User: The target is a STAS/SEC14 domain-containing protein from unclassified Bacteroidota.

Target sequence: MTANDILFDQDFLTIYINPDQHLVKLKWKKFATSDQFREGLNVALEAVIEHNAKFWLANLKNMEAILPADEEWAANVWFPKIAATGIQKMAIVTSLDYFNNTSVKKIISTAQPVISFETKYFVDVKDAKAWLEL

Starting minibinder: QFSPEERLKEALEQFEYPKQMVKEFFKENPNADKEEIKLILKQLENKRKYLEEAEDEVIKANQ

Structure prediction before any mutation:
């Protein structure tokens, strides 16, 4: 692993960019409000666009429940935007929280018709990194 | 940026949606493992505690 640049660093989320690996990485750290959730995803999307990222690693391990309106927004508004970028692989390290895990799977299932990239779930960050060949 | 009332509204939603998911979990999993049930109920209780904190903030703000 090479050093990552920090693009966004708040108590609920840190976003990293590694240009050499074409990677945007998100580490969700705690409960995020609706505004924080949407802000975090939009900042990461802009990073994907600006840096021509190909790989996405979202670590949701400590993230908590997502509200129904935010599920709908993510699936129907955010996902079509990320699907229009150069992203090829999206690795998701699943939350320990049952409710977040359920919501994330619903988001991905709802967005499936627009997803043209590979998406895979992992329990451990190590396995996600191996799948992305990092 | 959230007022106590706005935080309370969000906390209510953060409890009610998981509560509905728990009802659906038991309906779909009548023979669920005891340890899995304990974990899910503990996670729901944590959301109830967050709601209680938000309620207390509104009470304090109106004093």
């Amino acid at each position: 692993m090479t050093a990552n640049d920090i693009l966004f660093d708040q108590d609920f989320l840190t976003i990293y960019i590694n240009p050499d690996q074409h990677l945007v990485k998100l580490k969700w750290k705690k409960f995020a409000t609706s505004d924080q959730f949407r802000e975090g995803l939009n900042v990461a999307l802009e990073a994907v666009i600006e840096h021509n990222a190909k790989f996405w690693l979202a670590n949701l391990k400590n993230m908590e429940a997502i509200l129904p309106a935010d599920e709908e927004w993510a699936a129907n508004v955010w996902f079509p935007k990320i699907a229009a970028t150069g992203i090829q692989k999206m690795a998701i390290v699943t939350s320990l929280d049952y409710f977040n895990n359920t919501s994330v799977k619903k988001i991905i299932s709802t967005a499936q018709p627009v997803i043209s990239f590979e998406t895979k779930y992992f329990v451990d960050v190590k396995d996600a990194k191996a799948w992305l060949e990092l | 940026q959230f007022s106590p009332e706005e935080r309370l509204k969000e906390a209510l939603e953060q409890f009610e949606y998981p509560k509905q998911m728990v009802k659906e979990f038991f309906k779909e999993n009548p023979n669920a493992d005891k340890e899995e049930i304990k974990l899910i109920l503990k996670q729901l209780e944590n959301k109830r505690k967050y709601l209680e904190e938000a309620e207390d903030e509104v009470i304090k703000a109106n004093q």

All structures and outcomes here are a model's predictions, plausible but unverified by measurement.

The first variant swaps the binder's proline 18 to tryptophan and tyrosine 50 to phenylalanine. The originals touch the target's Phe99 and Phe31, respectively. Is the predicted effect on affinity positive, negative, or null?

Model: Strongly negative. The model cannot place this variant reliably. Tryptophan may crowd Phe99, but either swap could be responsible.

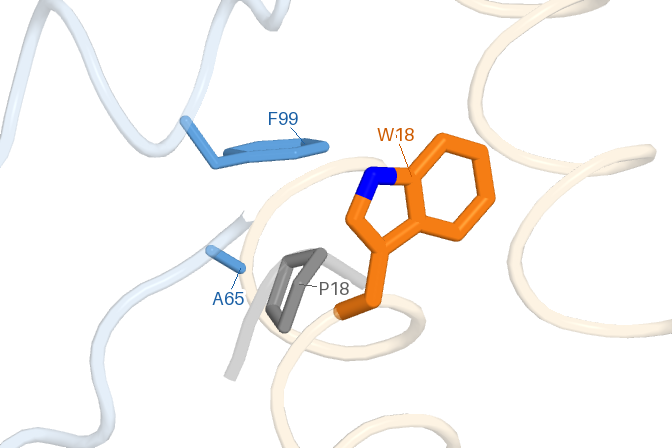
Proline 18 to tryptophan near Ala65 and Phe99, with the old side chain gray, the new one orange and target residues blue. The close-ups each come from a single predicted structure, whose polar contacts are dashed; the text counts only contacts that most of the models share.

User: Next come phenylalanine 25 to methionine and leucine 44 to methionine, where the originals lie against the target's Tyr98 and Phe99, respectively. Is affinity expected to increase?

Model: No; a decrease is expected, and the binding geometry becomes uncertain. Flexible methionines may fit these aromatic rings less snugly.

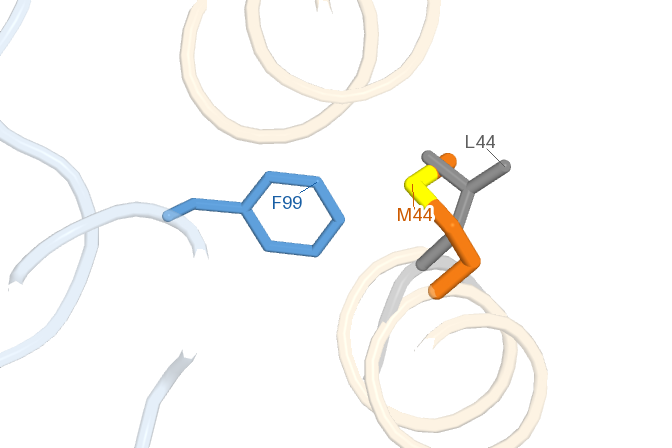
Leucine 44 to methionine beside the target's Phe99.

User: Say we swap glutamate 10 to glutamine and phenylalanine 25 to leucine. Glu10 touches the target's Thr33 and Leu67 and hydrogen-bonds to Ser34's backbone; Phe25 meets Tyr98. Predicted gain, loss, or no real change?

Model: Gain, making this the current lead. Gln10 keeps only Thr33 and Leu25 just grazes Tyr98, so the contacts don't explain the improvement.

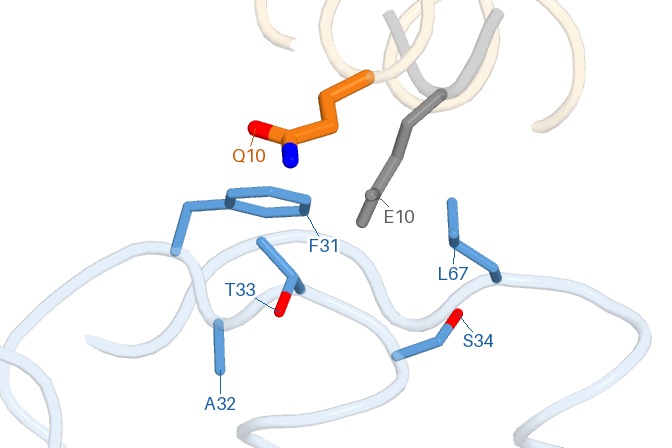
Glutamate 10 to glutamine near the target's Thr33, Ser34 and Leu67.

User: In helix 2, Gln43 hydrogen-bonds to the target's backbone at Leu96 and Tyr98 and touches Asp97. Does swapping glutamine 43 to histidine enhance predicted affinity over the current lead?

Model: No, it is greatly diminished, and no dependable pose emerges. Glutamine's flexible amide can both donate and accept hydrogen bonds, and a rigid ring probably cannot match its geometry.

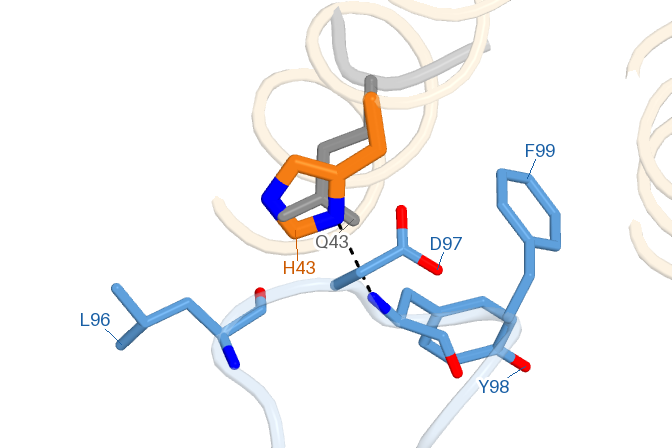
Glutamine 43 to histidine beside target residues Leu96 through Phe99.

User: Phe2, in a loop, touches the target's Thr33, and Pro18 touches Phe99. Would phenylalanine 2 to isoleucine with proline 18 to asparagine hurt the modelled grip?

Model: No, it would improve it, and both swaps join the current lead. Each keeps its partner, while the binder's Gln10 and Gln14 gain backbone hydrogen bonds to Ser34 and Ile66, respectively. Removing proline may relax helix 1, though neither swap is tested alone.

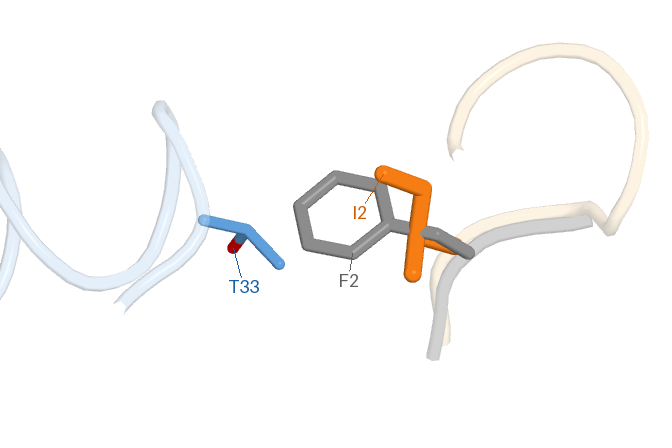
Phenylalanine 2 to isoleucine by the target's Thr33, with the old binder overlaid on the new pose.

User: Glu13 brushes the target's Leu67, and Leu44 rests on Phe99. Is the predicted effect of glutamate 13 to tryptophan plus leucine 44 to tryptophan positive, negative, or null?

Model: Strongly negative. Trp13 reaches Pro68 and Ala69 and Trp44 retains Phe99, but the binder's Ile2, Gln10 and Gln14 lose interactions. The bulky rings may shift the binder.

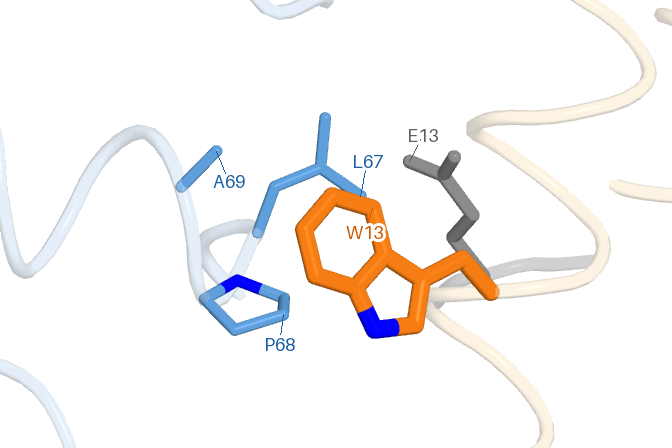
Glutamate 13 to tryptophan near the target's Leu67, Pro68 and Ala69.

User: Leu25 touches the target's Tyr98, while Gln43 bonds to the Leu96 and Tyr98 backbone. Are leucine 25 to tyrosine and glutamine 43 to isoleucine expected to increase affinity?

Model: No; a large decrease is expected, with no trustworthy pose. Isoleucine's side chain cannot hydrogen-bond, making it the likelier cause, though Tyr25 may contribute.

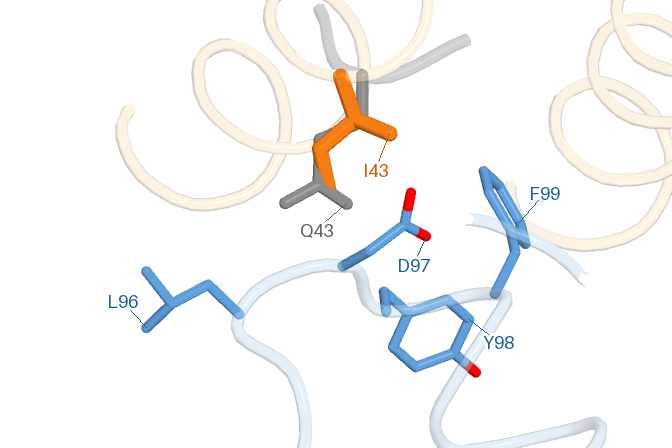
Glutamine 43 to isoleucine beside target residues Leu96 through Phe99.

User: Say we swap asparagine 18 to valine and isoleucine 40 to glutamine. Both originals touch the target's Phe99, and Ile40 also meets Tyr98. Predicted gain, loss, or no real change?

Model: A large loss, and the placement becomes unreliable. Polar glutamine may suit this aromatic patch poorly, and branched valine is less favorable in helices.

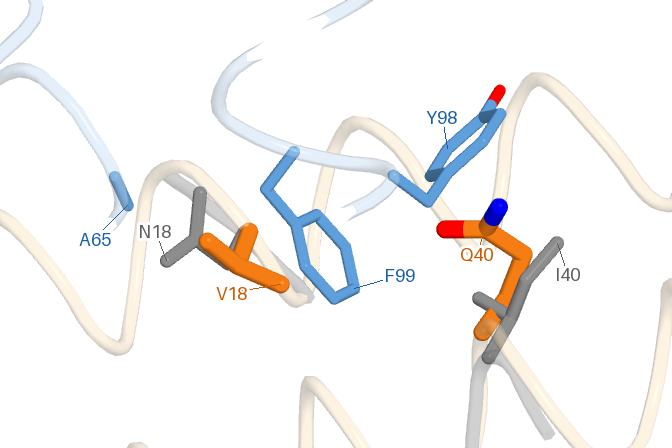
Isoleucine 40 to glutamine and asparagine 18 to valine, overlaid on the earlier pose near the target's Ala65, Tyr98 and Phe99.

User: Gln14 touches the target's Ala65 and Leu67 and bonds to the Ile66 and Leu67 backbone. Tyr17 lies against Pro68 and hydrogen-bonds to Glu71. Does glutamine 14 to serine with tyrosine 17 to glutamate enhance predicted affinity?

Model: No, it is sharply diminished, leaving no convincing pose. Serine is probably too short to reach that backbone, and Glu17 could repel the target's Glu71.

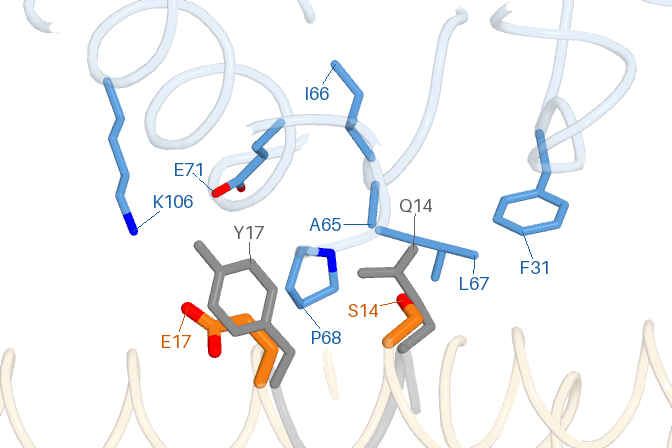
Glutamine 14 to serine and tyrosine 17 to glutamate near target residues Ala65 through Pro68 and Glu71.

User: Would swapping only tyrosine 17 to glutamine, at that contact with Pro68 and Glu71, hurt the modelled grip?

Model: Yes, it would weaken it greatly. Gln17 still touches Pro68 and bonds to Glu71, but no longer packs against the latter, and the binder's Gln14 loses its backbone bonds. A hydrogen bond apparently cannot replace the ring's broad surface.

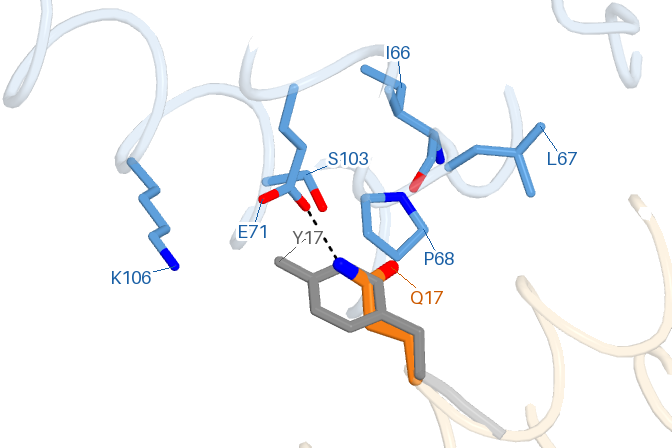
Tyrosine 17 to glutamine near the target's Pro68, Glu71 and Lys106.

User: Asn18 sits against the target's Phe99. Is the predicted effect of asparagine 18 to glycine positive, negative, or null?

Model: Null, so Asn18 stays. Gly18 hardly reaches Phe99, and the binder's Gln14 trades its backbone bonds and Leu67 contact for Phe31. The asparagine side chain seems to add little, and losing those bonds is not always costly.

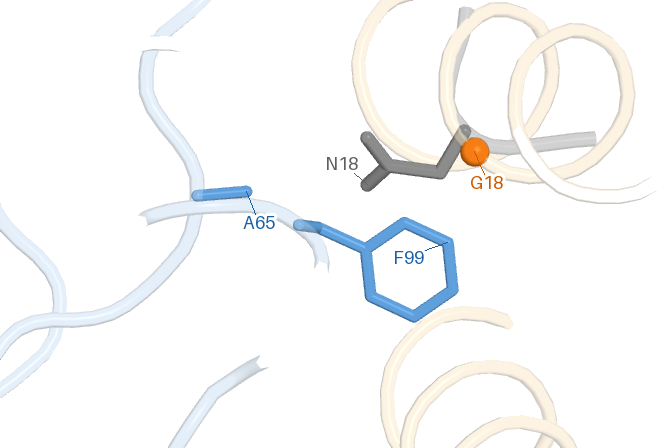
Asparagine 18 to glycine near the target's Ala65 and Phe99.

User: Gln10 touches the target's Leu67 and bonds to Ser34's backbone; Gln43 bonds to the Leu96 and Tyr98 backbone. Are glutamine 10 to phenylalanine and glutamine 43 to alanine expected to increase affinity?

Model: No; a large decrease is expected. Phe10 meets Phe31, Thr33 and Leu67, and Ala43 touches Tyr98 and Phe99, but both positions lose their hydrogen bonds, as does the binder's Gln14. The extra packing apparently cannot compensate.

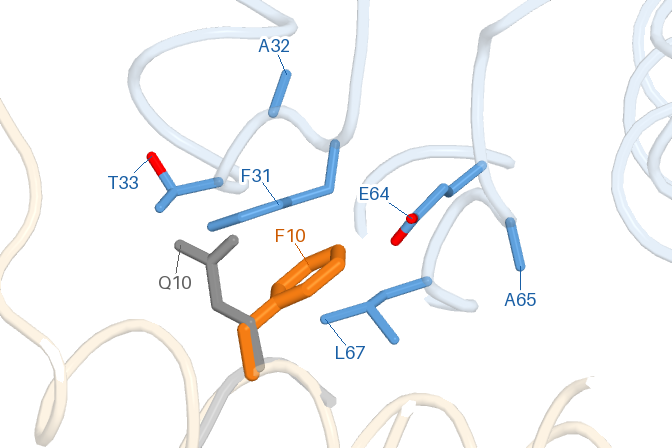
Glutamine 10 to phenylalanine near the target's Phe31, Thr33 and Leu67, with the old binder overlaid on the new pose.

User: Say we swap tyrosine 17 to serine, where the ring meets the target's Pro68 and Glu71. Predicted gain, loss, or no real change?

Model: Loss. Ser17 keeps Pro68 but misses Glu71, and the binder's Gln10 and Lys47 lose interactions too. Again the ring seems to matter, though the contacts don't explain why serine costs less than glutamine.

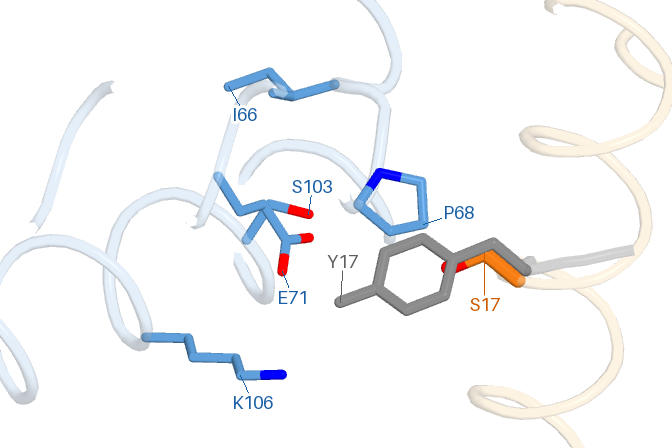
Tyrosine 17 to serine near the target's Pro68 and Glu71.

User: Glu13 grazes the target's Leu67, and Gln14 bonds to the Ile66 and Leu67 backbone. Does glutamate 13 to asparagine with glutamine 14 to tyrosine enhance predicted affinity?

Model: No, it is much diminished. Asn13 finds no lasting partner, and Tyr14 touches Ala65 and Leu67 without hydrogen bonds. The ring may fit this loop poorly, but the swaps cannot be separated.

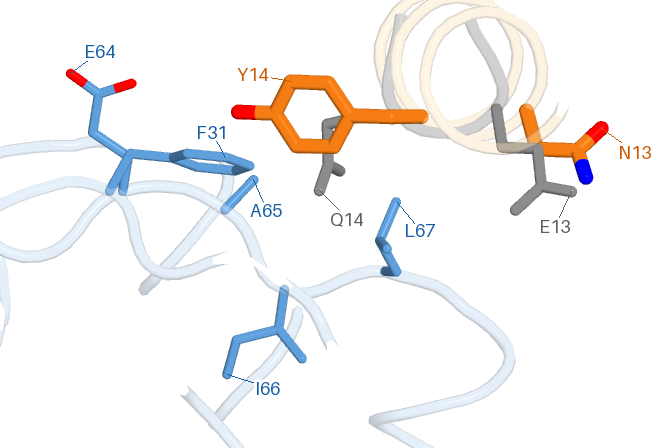
Glutamine 14 to tyrosine and glutamate 13 to asparagine near target residues Ala65 through Leu67.

User: Asn18 touches the target's Phe99, and Tyr50 touches Phe31. Would asparagine 18 to phenylalanine with tyrosine 50 to tryptophan hurt the modelled grip?

Model: Yes, it would weaken it badly. Both keep their partners and add Ala65, while the binder's Gln14 loses that contact and Ile2 and Gln10 lose interactions. Crowding around Ala65 is a plausible cause.

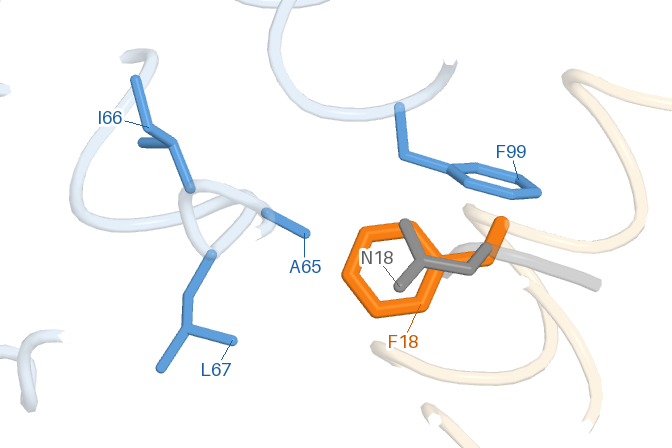
Asparagine 18 to phenylalanine near the target's Ala65 and Phe99.

User: Glu13 only skims the target's Leu67. Is the predicted effect of glutamate 13 to isoleucine positive, negative, or null?

Model: Positive, and this becomes the current lead. Ile13 settles against Leu67 and Pro68, a nonpolar surface that probably prefers a compact hydrocarbon to a charge. The gain comes despite Ile2 leaving Thr33 and Gln10 losing its bond to Ser34.

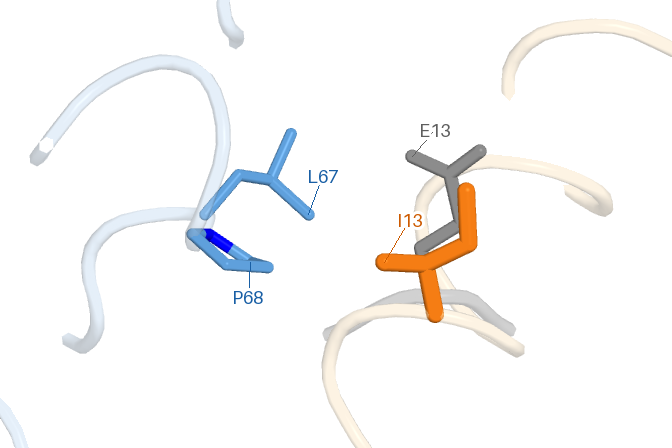
Glutamate 13 to isoleucine beside the target's Leu67 and Pro68.

User: Tyr17 now touches the target's Pro68 and hydrogen-bonds to Glu71 and Lys106; Ile40 meets Tyr98 and Phe99. Are tyrosine 17 to glutamate and isoleucine 40 to valine expected to increase affinity?

Model: No; a large decrease is expected, with no reliable placement. Losing the ring and putting a negative charge near Glu71 probably both hurt, and shorter Val40 may add to the damage.

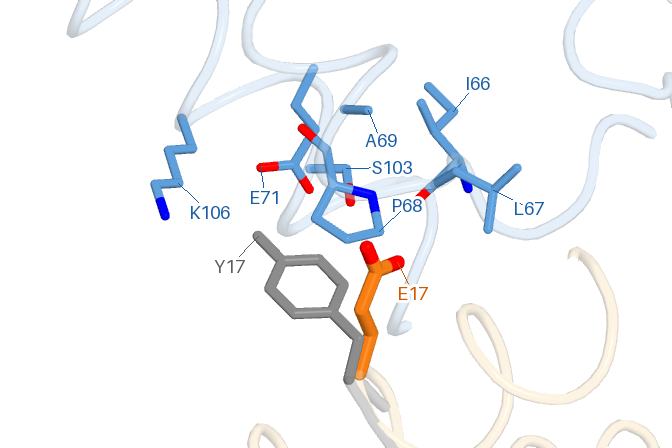
Tyrosine 17 to glutamate, overlaid on the earlier pose near the target's Pro68, Glu71 and Lys106.

User: Say we swap asparagine 46 to lysine and lysine 47 to tyrosine. Asn46 has no stable partner, while Lys47 forms a salt bridge with the target's Asp97 and touches Phe99. Predicted gain, loss, or no real change?

Model: Gain, and both enter the current lead. Lys46 forms salt bridges with Glu64 and Asp97. Tyr47 lies against Ala65, Asp97 and Phe99, hydrogen-bonding to Asp97 and Ala65's backbone. The binder's Tyr50 also leaves Phe31 and bonds to Glu64. The pair probably preserves charge pairing while adding a well-fitted ring.

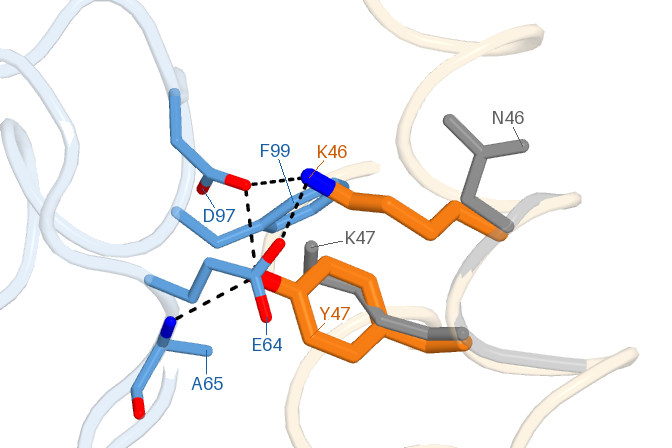
Lysine 47 to tyrosine and asparagine 46 to lysine near the target's Glu64, Ala65, Asp97 and Phe99.

User: Gln10 touches the target's Leu67. Does glutamine 10 to histidine enhance predicted affinity?

Model: No, it is comparable, so Gln10 stays. His10 makes the same contact, suggesting some tolerance here.

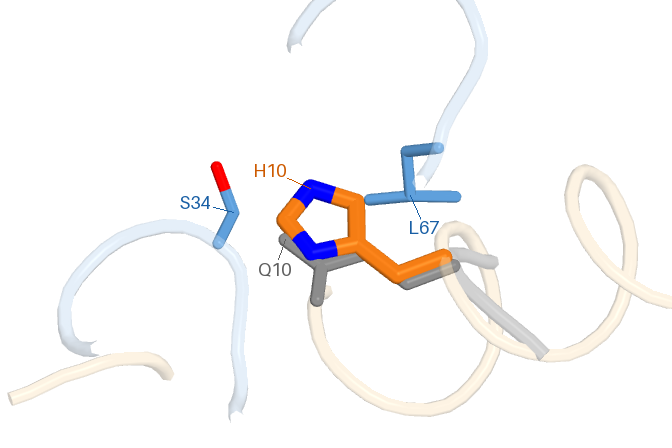
Glutamine 10 to histidine near the target's Ser34 and Leu67.

User: Which design comes out best, and what does this target want from a binder?

Model: The best carries Ile2, Gln10, Ile13, Asn18, Leu25, Lys46 and Tyr47. It is predicted to bind far better than the start, with a confidently modelled interface.

Final sequence: QISPEERLKQALIQFEYNKQMVKELFKENPNADKEEIKLILKQLEKYRKYLEEAEDEVIKANQ

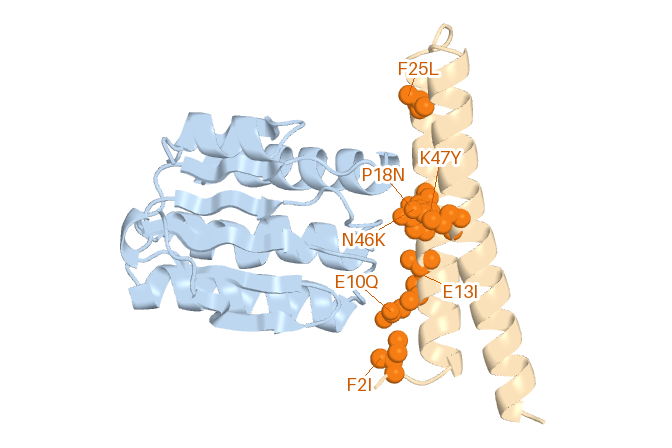
The final complex, with the target pale blue, the binder pale orange and side chains that differ from the start as orange spheres.

The predictions favor nonpolar cover for the target's Tyr98 and Phe99, supplied by the binder's Met21, Val22, Leu25, Ile40 and Leu44, and a compact hydrophobic residue at 13 against Leu67 and Pro68. They favor tyrosine at 17, combining packing with hydrogen bonds to Glu71 and Lys106. Glutamine at 43 suits the backbone at Leu96 and Tyr98, and, less certainly, glutamine at 14 suits that at Ile66 and Leu67. Around the acidic Glu64 and Asp97, they favor Lys46 together with Tyr47, supported by Tyr50.

They disfavor replacing Tyr17 or Gln43. On the weaker evidence of paired swaps, they also disfavor large rings at 14 and 18, tryptophan at 13, 44 or 50, and a polar residue at 40.